# A nanobody at the surface of ribosome-binding factor A

The starting design was a 113-residue nanobody that sat across a helix and the neighbouring loops of ribosome-binding factor A from an Omnitrophica bacterium. All structures and binding effects described here came from computational prediction, with none measured in a laboratory.

Target sequence: MGIRPERVQEAFRREISSIIQKEIKDPRMGFITVTKVEVSKDLKNAYVYYSVLNQKEEMNTMHALRSSKGYIRKLVGDRIKMRYVPDITFRLDKSLENTRRVYDILDKIKKEKPDEHREDDRSDKEV

Starting nanobody: DVQLQASGGGSVQAGGSLRLSCVASQNIDDIFIVGWYRQVPGSQRERVALINSRRTYYAGSVEGRFTISRDNAKNSIYLQMNNLKPEDSAVYYCRAQGFDDYWGQGTQVTVSS

Predicted structure:
Amino acid sequence: MGIRPERVQEAFRREISSIIQKEIKDPRMGFITVTKVEVSKDLKNAYVYYSVLNQKEEMNTMHALRSSKGYIRKLVGDRIKMRYVPDITFRLDKSLENTRRVYDILDKIKKEKPDEHREDDRSDKEV
Amino acid sequence: DVQLQASGGGSVQAGGSLRLSCVASQNIDDIFIVGWYRQVPGSQRERVALINSRRTYYAGSVEGRFTISRDNAKNSIYLQMNNLKPEDSAVYYCRAQGFDDYWGQGTQVTVSS
Repeated sequence: MGIRPERVQEAFRREISSIIQKEIKDPRMGFITVTKVEVSKDLKNAYVYYSVLNQKEEMNTMHALRSSKGYIRKLVGDRIKMRYVPDITFRLDKSLENTRRVYDILDKIKKEKPDEHREDDRSDKEV
Repeated sequence: DVQLQASGGGSVQAGGSLRLSCVASQNIDDIFIVGWYRQVPGSQRERVALINSRRTYYAGSVEGRFTISRDNAKNSIYLQMNNLKPEDSAVYYCRAQGFDDYWGQGTQVTVSS
């Protein structure tokens, strides 16, 4: 197969973002943005990184994602028409705004936001 | 590409009301977090109100006085601002966050005491 993980990663980011915004009605879901998706080389695992605009809502958002994971995986599989849909793990994306400009970490989105929360000492959480 | 055009700002006396409008060039249905931010010179933009498919958010300083709404048929977002205070004076920007991040040009609100 000539398909590269990067193409799958972009397709997943697009579809998972749409599913989260349009299909998930759980009121515990905060104001959330999918920031990136990493897909393993064997295409068996997808790691979906997200941020939550209001830090106070991080725990509730994690619970909503956890409870919706199977549904999200089903919908993304249907939309991308993959024979084997990767397992999806959600991870909280830590902000490195104050420590990491070296790589142009694509934090241009963050420059527009009030910097109201995140310390970068928080480990990634999986759901 | 989505373009946002904010309008409805102006000058009012304290206690007055204004209604801001933000019109999008394309469909901005439930796939975007949309909202209003405001900025006074020399300060960071602050969140005022947000809305998405599930819920609304208001800054504590405006809760109970401001109401955000959307009309998907008109690709529009509104901010009804009641009981305005001089502290509400700012340039107000609408924003749509989804796959990409779009900002309107802003509209000035001035509240005199």

Residues are numbered sequentially along each chain, without an antibody numbering scheme. The binder's Ile33, Leu50, Asn52, Arg55 and Tyr57 gathered around target Phe31, and Arg55 also formed a salt bridge with target Glu57. Binder Ile33 and Arg47 rested against target Leu53, while Ser53 and Arg54 of CDR2 hydrogen-bonded to the target backbone. Along the target helix, Ile31 of CDR1 met Lys22, and Phe99 of CDR3 lay against Arg13 and Arg14.

## CDR1 and CDR3 along the helix

With threonine in place of binder Asp29, the hold on the target was predicted to stay about the same. The aspartate had only grazed target Lys22, and threonine found no steady partner, so there was apparently little to lose. The starting sequence remained the working design.

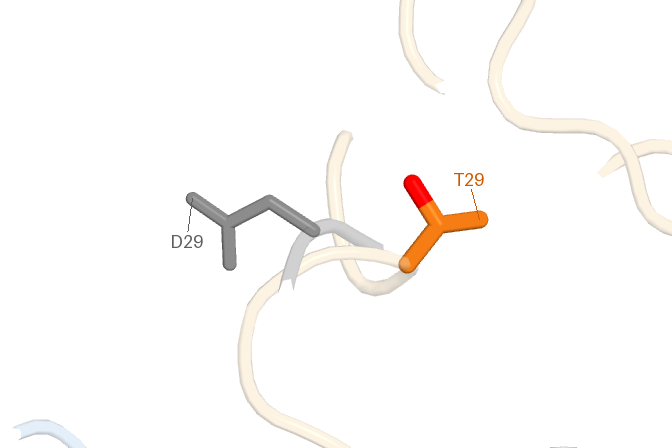
Threonine (orange) in place of Asp29 (gray), with the old binder laid onto the new pose; target residues, blue in other close-ups, are too distant to be drawn. Only one of the repeated predictions is pictured each time, with dashes for its possible hydrogen bonds; the text goes by what most predictions agree on, which may be fewer bonds.

For leucine in place of binder Phe99, the computed verdict on binding was favorable. Leucine kept the packing against target Arg13 and Arg14 and added a backbone hydrogen bond to Arg13. As the pose shifted, binder Asp30 reached target Lys22 and binder Gln97 reached target Leu53. A smaller nonpolar side chain may have let the loop settle closer to the arginines' hydrocarbon stems. This candidate became the working design.

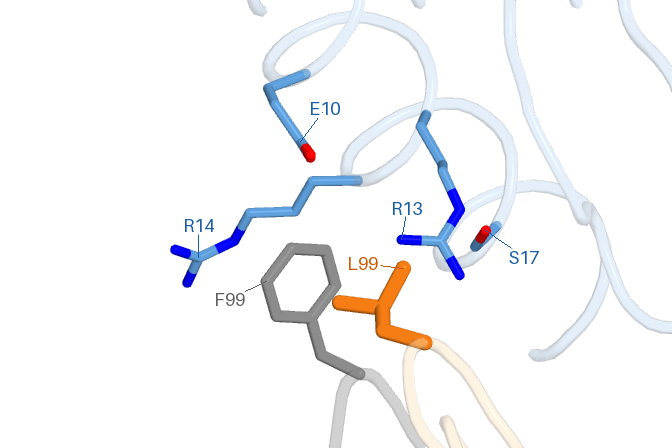
Leucine in place of Phe99, beside target Glu10, Arg13, Arg14 and Ser17.

Glycine in place of binder Arg55, together with aspartate in place of Leu99, was computed to be strongly negative for binding. Glycine lost the salt bridge to target Glu57 and most of the contact with Phe31, while aspartate retained only the packing on target Arg14. CDR1 also rearranged its contacts, with Asp30 taking over a salt bridge that Asp29 had by then formed with target Lys22. The loss could not be assigned to either mutation alone, and neither was kept.

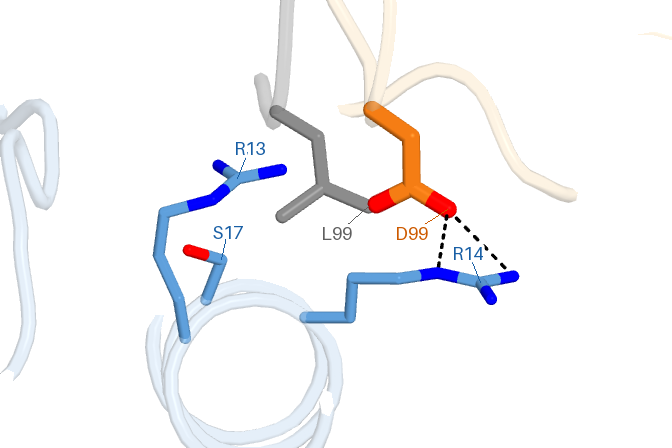
Aspartate in place of Leu99, beside target Arg13, Arg14 and Ser17.

## The patch around target Phe31, Thr33 and Leu53

With glycine in place of binder Tyr57 and leucine in place of Gln97, predicted binding improved. Position 57 nearly let go of target Phe31, whereas Leu97 covered target Thr33 as well as Leu53. Binder Gln39 gained a hydrogen bond to target Asp107, and binder Ile31 left target Lys22. Leucine plausibly suited this largely nonpolar patch better than glutamine, although neither mutation was tested alone. Both were carried forward.

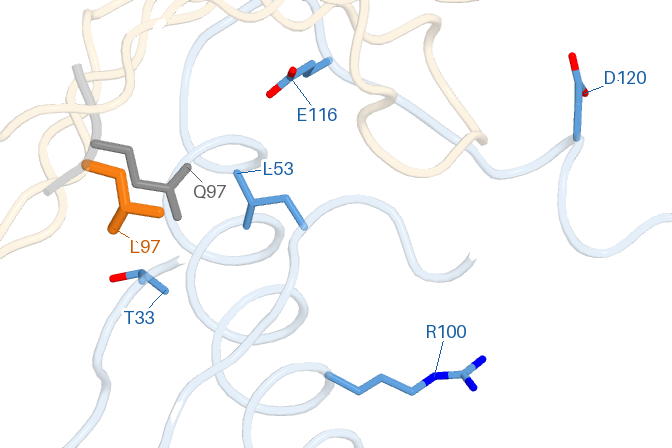
Leucine in place of Gln97, with target Thr33, Leu53, Arg100, Glu116 and Asp120.

Phenylalanine in place of binder Leu97 was unfavorable for modelled binding. The ring touched the same target residues, Thr33 and Leu53, but the pose moved and binder Gln39 lost its bond to target Asp107. The larger, flatter side chain may have fitted less comfortably, and leucine stayed.

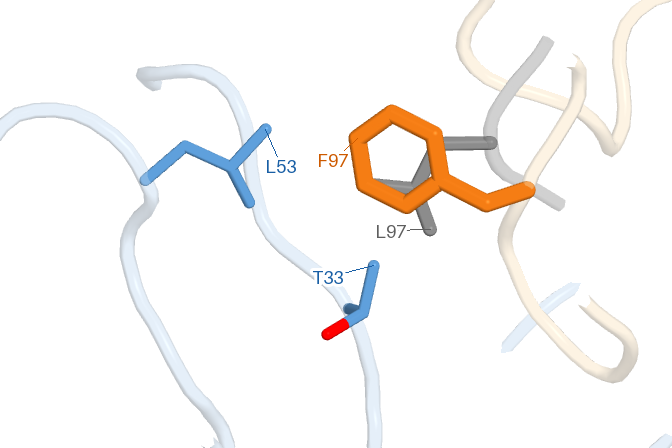
Phenylalanine in place of Leu97, beside target Thr33 and Leu53.

Against the working design, a candidate with glycine in place of Arg55 and tyrosine in place of Gly57 lost heavily on predicted binding. The restored tyrosine lay against target Phe31 again, but position 55 gave up most of its own contact with that ring and its salt bridge to target Glu57. Tyrosine apparently could not stand in for the arginine, and the pair was dropped.

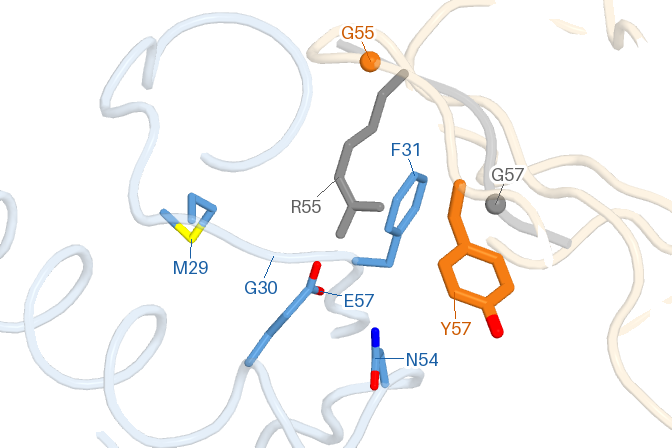
Glycine in place of Arg55 and tyrosine in place of Gly57, near target Met29, Gly30, Phe31, Asn54 and Glu57.

With glutamine in place of binder Asp29 and tyrosine in place of Leu97, the hold on the target was expected to loosen greatly. The salt bridge from Asp29 to target Lys22 dwindled to a faint contact. Tyrosine still met target Thr33 and Leu53, but binder Gln39 lost its bond to target Asp107, and binder Leu99 its packing on target Arg13. Lost charge, aromatic bulk or both could have been responsible, and neither mutation was retained.

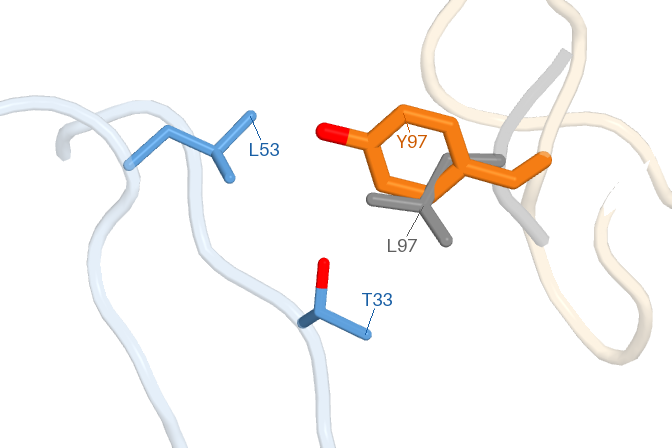
Tyrosine in place of Leu97, beside target Thr33 and Leu53.

## The end of the helix and the adjoining loop

For serine in place of binder Ile31, the predicted verdict on binding was favorable. Isoleucine had been lying against target Ser17 and Ser18, whereas serine only brushed Gln21 and Lys22 in a shifted pose. The contacts alone did not explain the gain, though a small polar residue may have been easier to accommodate beside this polar stretch of helix. Ser31 joined the working design.

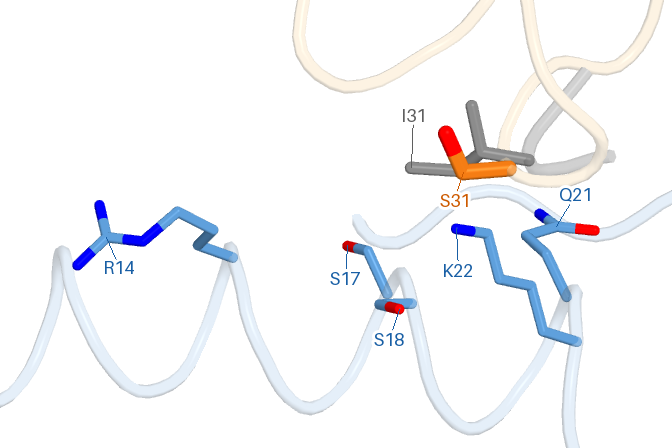
Serine in place of Ile31, with target Arg14, Ser17, Ser18, Gln21 and Lys22.

Glycine in place of binder Arg55, now on its own, was computed to be strongly negative for binding. The arginine had both covered target Phe31 and paired with Glu57, and without it no reliable pose emerged. This candidate isolated the mutation shared by two earlier losses, suggesting that the long, positively charged side chain was an anchor, although glycine may also have made the loop more flexible. Arg55 stayed.

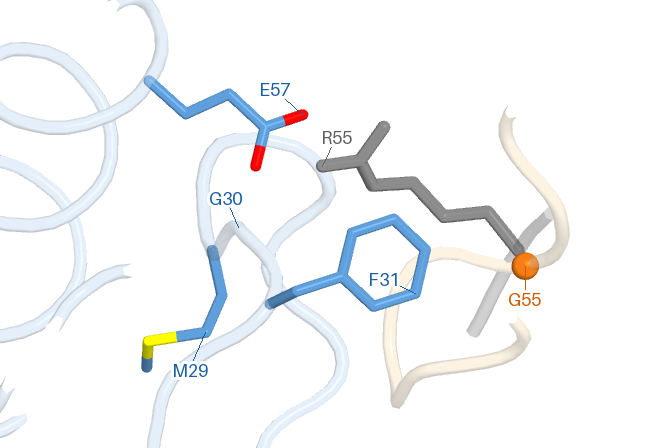
Glycine in place of Arg55, laid onto the earlier design's pose beside target Met29, Gly30, Phe31 and Glu57.

With glutamine in place of binder Ser53 and phenylalanine in place of Arg54, predicted binding was essentially unaffected. Serine's hydrogen bond to the backbone of target Gln21 disappeared, as did arginine's bonds to the backbone of Ile20, Ile24 and Gly30 and its packing on Met29. Glutamine made little contact, but phenylalanine leaned on target Lys22 and Lys25, which perhaps compensated. The working design was unchanged.

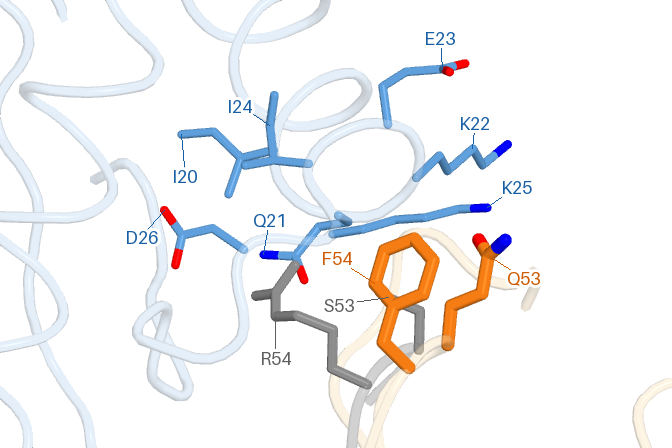
Glutamine in place of Ser53 and phenylalanine in place of Arg54, along target Ile20 through Asp26.

Phenylalanine in place of binder Arg54, taken alone, was neutral for modelled binding. The ring lay against target Gln21, Lys22, Ile24 and Lys25. Binder Arg55 gained a hydrogen bond to the backbone of target Met29, and binder Arg47 reached target Asn54. These contacts seemed a roughly even exchange for the backbone bonds of Arg54, which was kept.

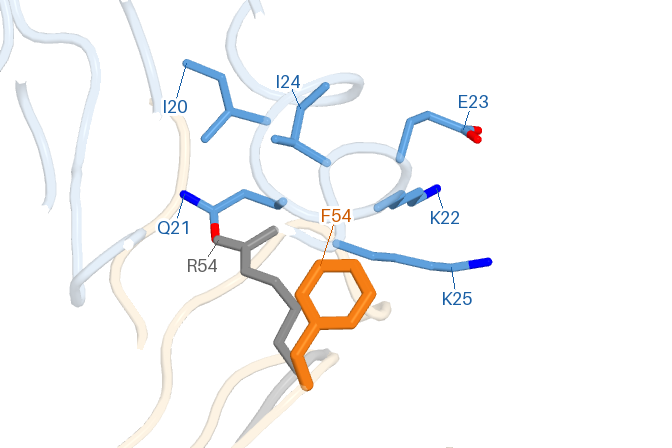
Phenylalanine in place of Arg54, with the old binder laid onto the new pose beside target Ile20 through Lys25.

Against the working design, aspartate in place of binder Ser31 came out about level on predicted binding. Where serine had scarcely reached the helix, aspartate touched target Ser18 and Lys22, making a hydrogen bond with the first and a salt bridge with the second. The cost of stripping water from charged groups may have offset these additions. Serine remained.

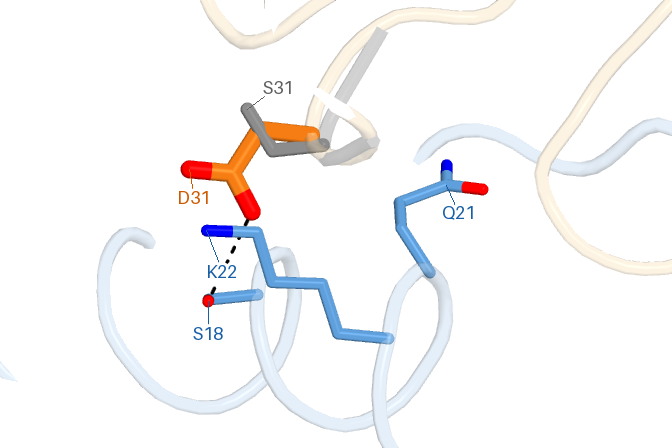
Aspartate in place of Ser31, with the old binder laid onto the new pose near target Ser18, Gln21 and Lys22.

## The CDR2 face and the tip of CDR3

With lysine in place of binder Leu50, the hold on the target was predicted to loosen sharply. Leucine had nestled against target Phe31 and Leu53, and the lysine candidate could not be placed with confidence. A charge was probably poorly tolerated between these hydrophobic side chains, and leucine was retained.

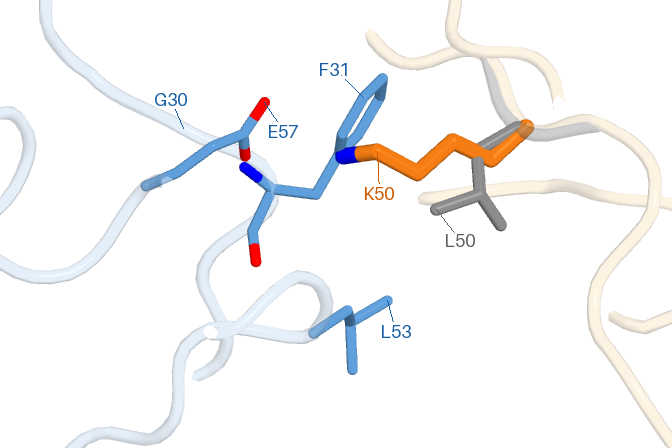
Lysine in place of Leu50, laid onto the earlier design's pose near target Gly30, Phe31, Leu53 and Glu57.

For leucine in place of binder Ser53, the computed verdict on binding was neutral. A hydrogen bond to the backbone of target Gln21 gave way to packing against Lys22, while binder Ser31 and Gln44 gained contacts with target Gln21 and Tyr103, respectively. The serine's bond again appeared replaceable, but the mutation was not adopted.

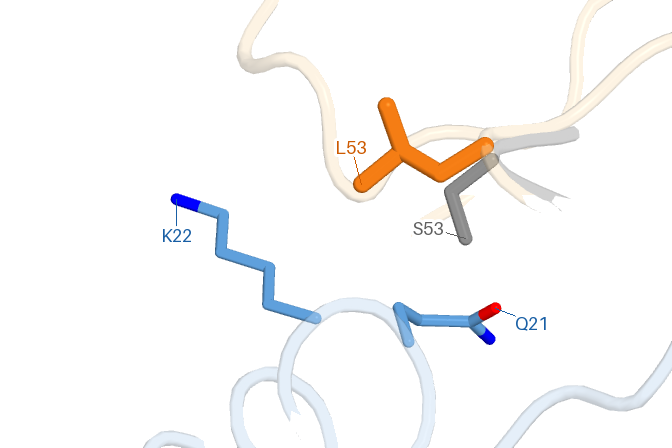
Leucine in place of Ser53, beside target Gln21 and Lys22.

Glutamine in place of binder Leu99 was computed to be strongly negative for binding. It still touched target Arg14 but lost both the packing and the backbone hydrogen bond at Arg13. The polar amide was presumably a poor match for the arginine stems, and less able to hold the backbone in position. Leu99 stayed.

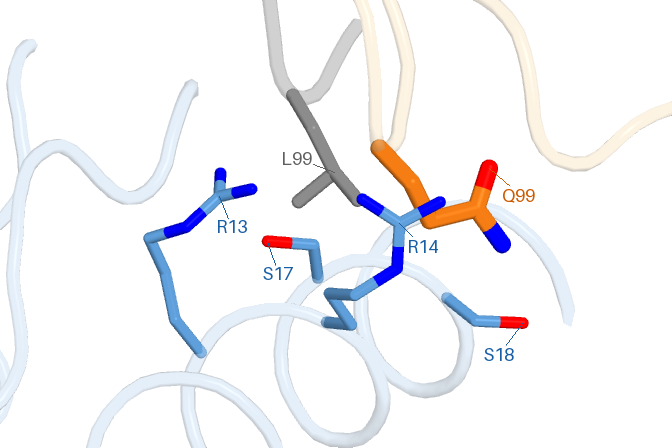
Glutamine in place of Leu99, beside target Arg13, Arg14, Ser17 and Ser18.

With asparagine in place of binder Thr56, predicted binding was little affected. Both residues merely skimmed target Phe31, as would be expected of a peripheral position, and the working design kept threonine.

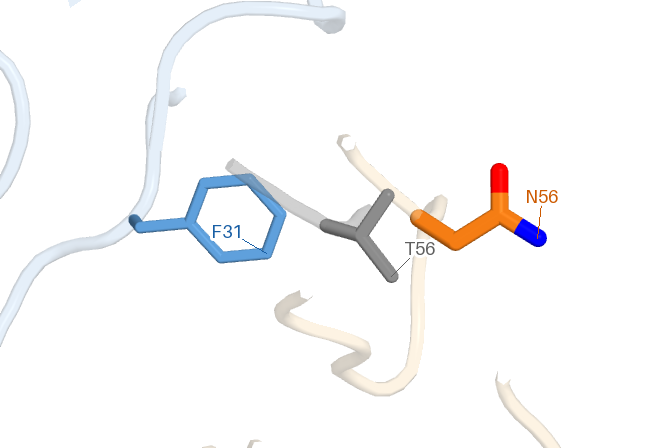
Asparagine in place of Thr56, near target Phe31.

Tryptophan in place of binder Asn52, combined with glutamine in place of Leu99, was highly unfavorable for modelled binding. Asn52 had rested on target Phe31 and Leu99 on target Arg13 and Arg14, but this candidate yielded no dependable pose. Because the glutamine had already been very costly alone, the effect of tryptophan remained unresolved. Neither was kept.

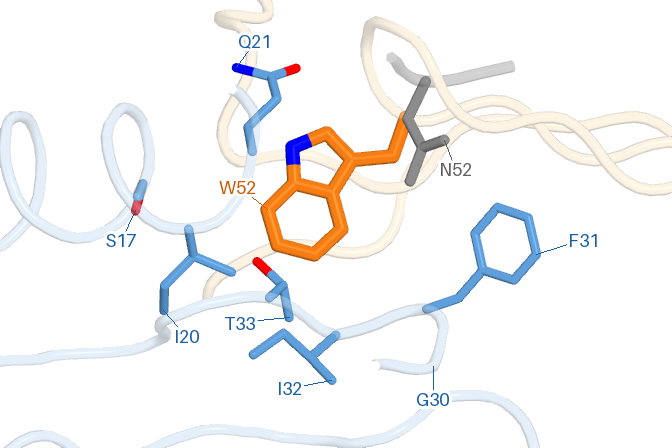
Tryptophan in place of Asn52, with target Ser17, Ile20, Gln21 and Gly30 through Thr33.

## The interface as a whole

The best design carried serine in place of Ile31, glycine in place of Tyr57, and leucine in place of both Gln97 and Phe99. It was predicted to bind far better than the start, with a confidently modelled interface.

Final nanobody: DVQLQASGGGSVQAGGSLRLSCVASQNIDDSFIVGWYRQVPGSQRERVALINSRRTGYAGSVEGRFTISRDNAKNSIYLQMNNLKPEDSAVYYCRALGLDDYWGQGTQVTVSS

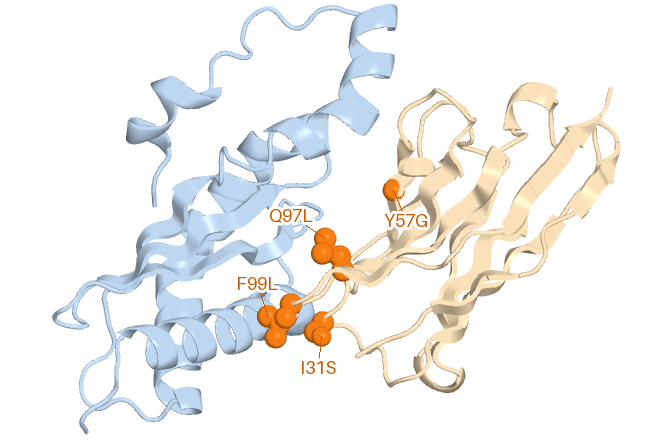
The final complex, with the target pale blue, the binder pale orange and the side chains that differ from the start as orange spheres.

The predictions favored a binder that surrounded target Phe31 and Leu53 with nonpolar surface, supplied by Ile33, Leu50 and Leu97, with Asn52 alongside. They called for a long, positive side chain at binder position 55, where arginine reached both target Phe31 and Glu57, and for leucine at position 99 against target Arg13 and Arg14. A small polar residue was preferred at binder position 31. Binder Asp29, paired with target Lys22, and binder Gly57 belonged to the best design, though their separate contributions were uncertain.

Binder positions 53, 54 and 56 tolerated the replacements tried, and added contacts did not reliably improve predicted binding. The predictions weighed against lysine at position 50, removal of the side chain at 55, an aromatic ring at 97, and a polar or acidic residue at 99, even beside the target's two arginines.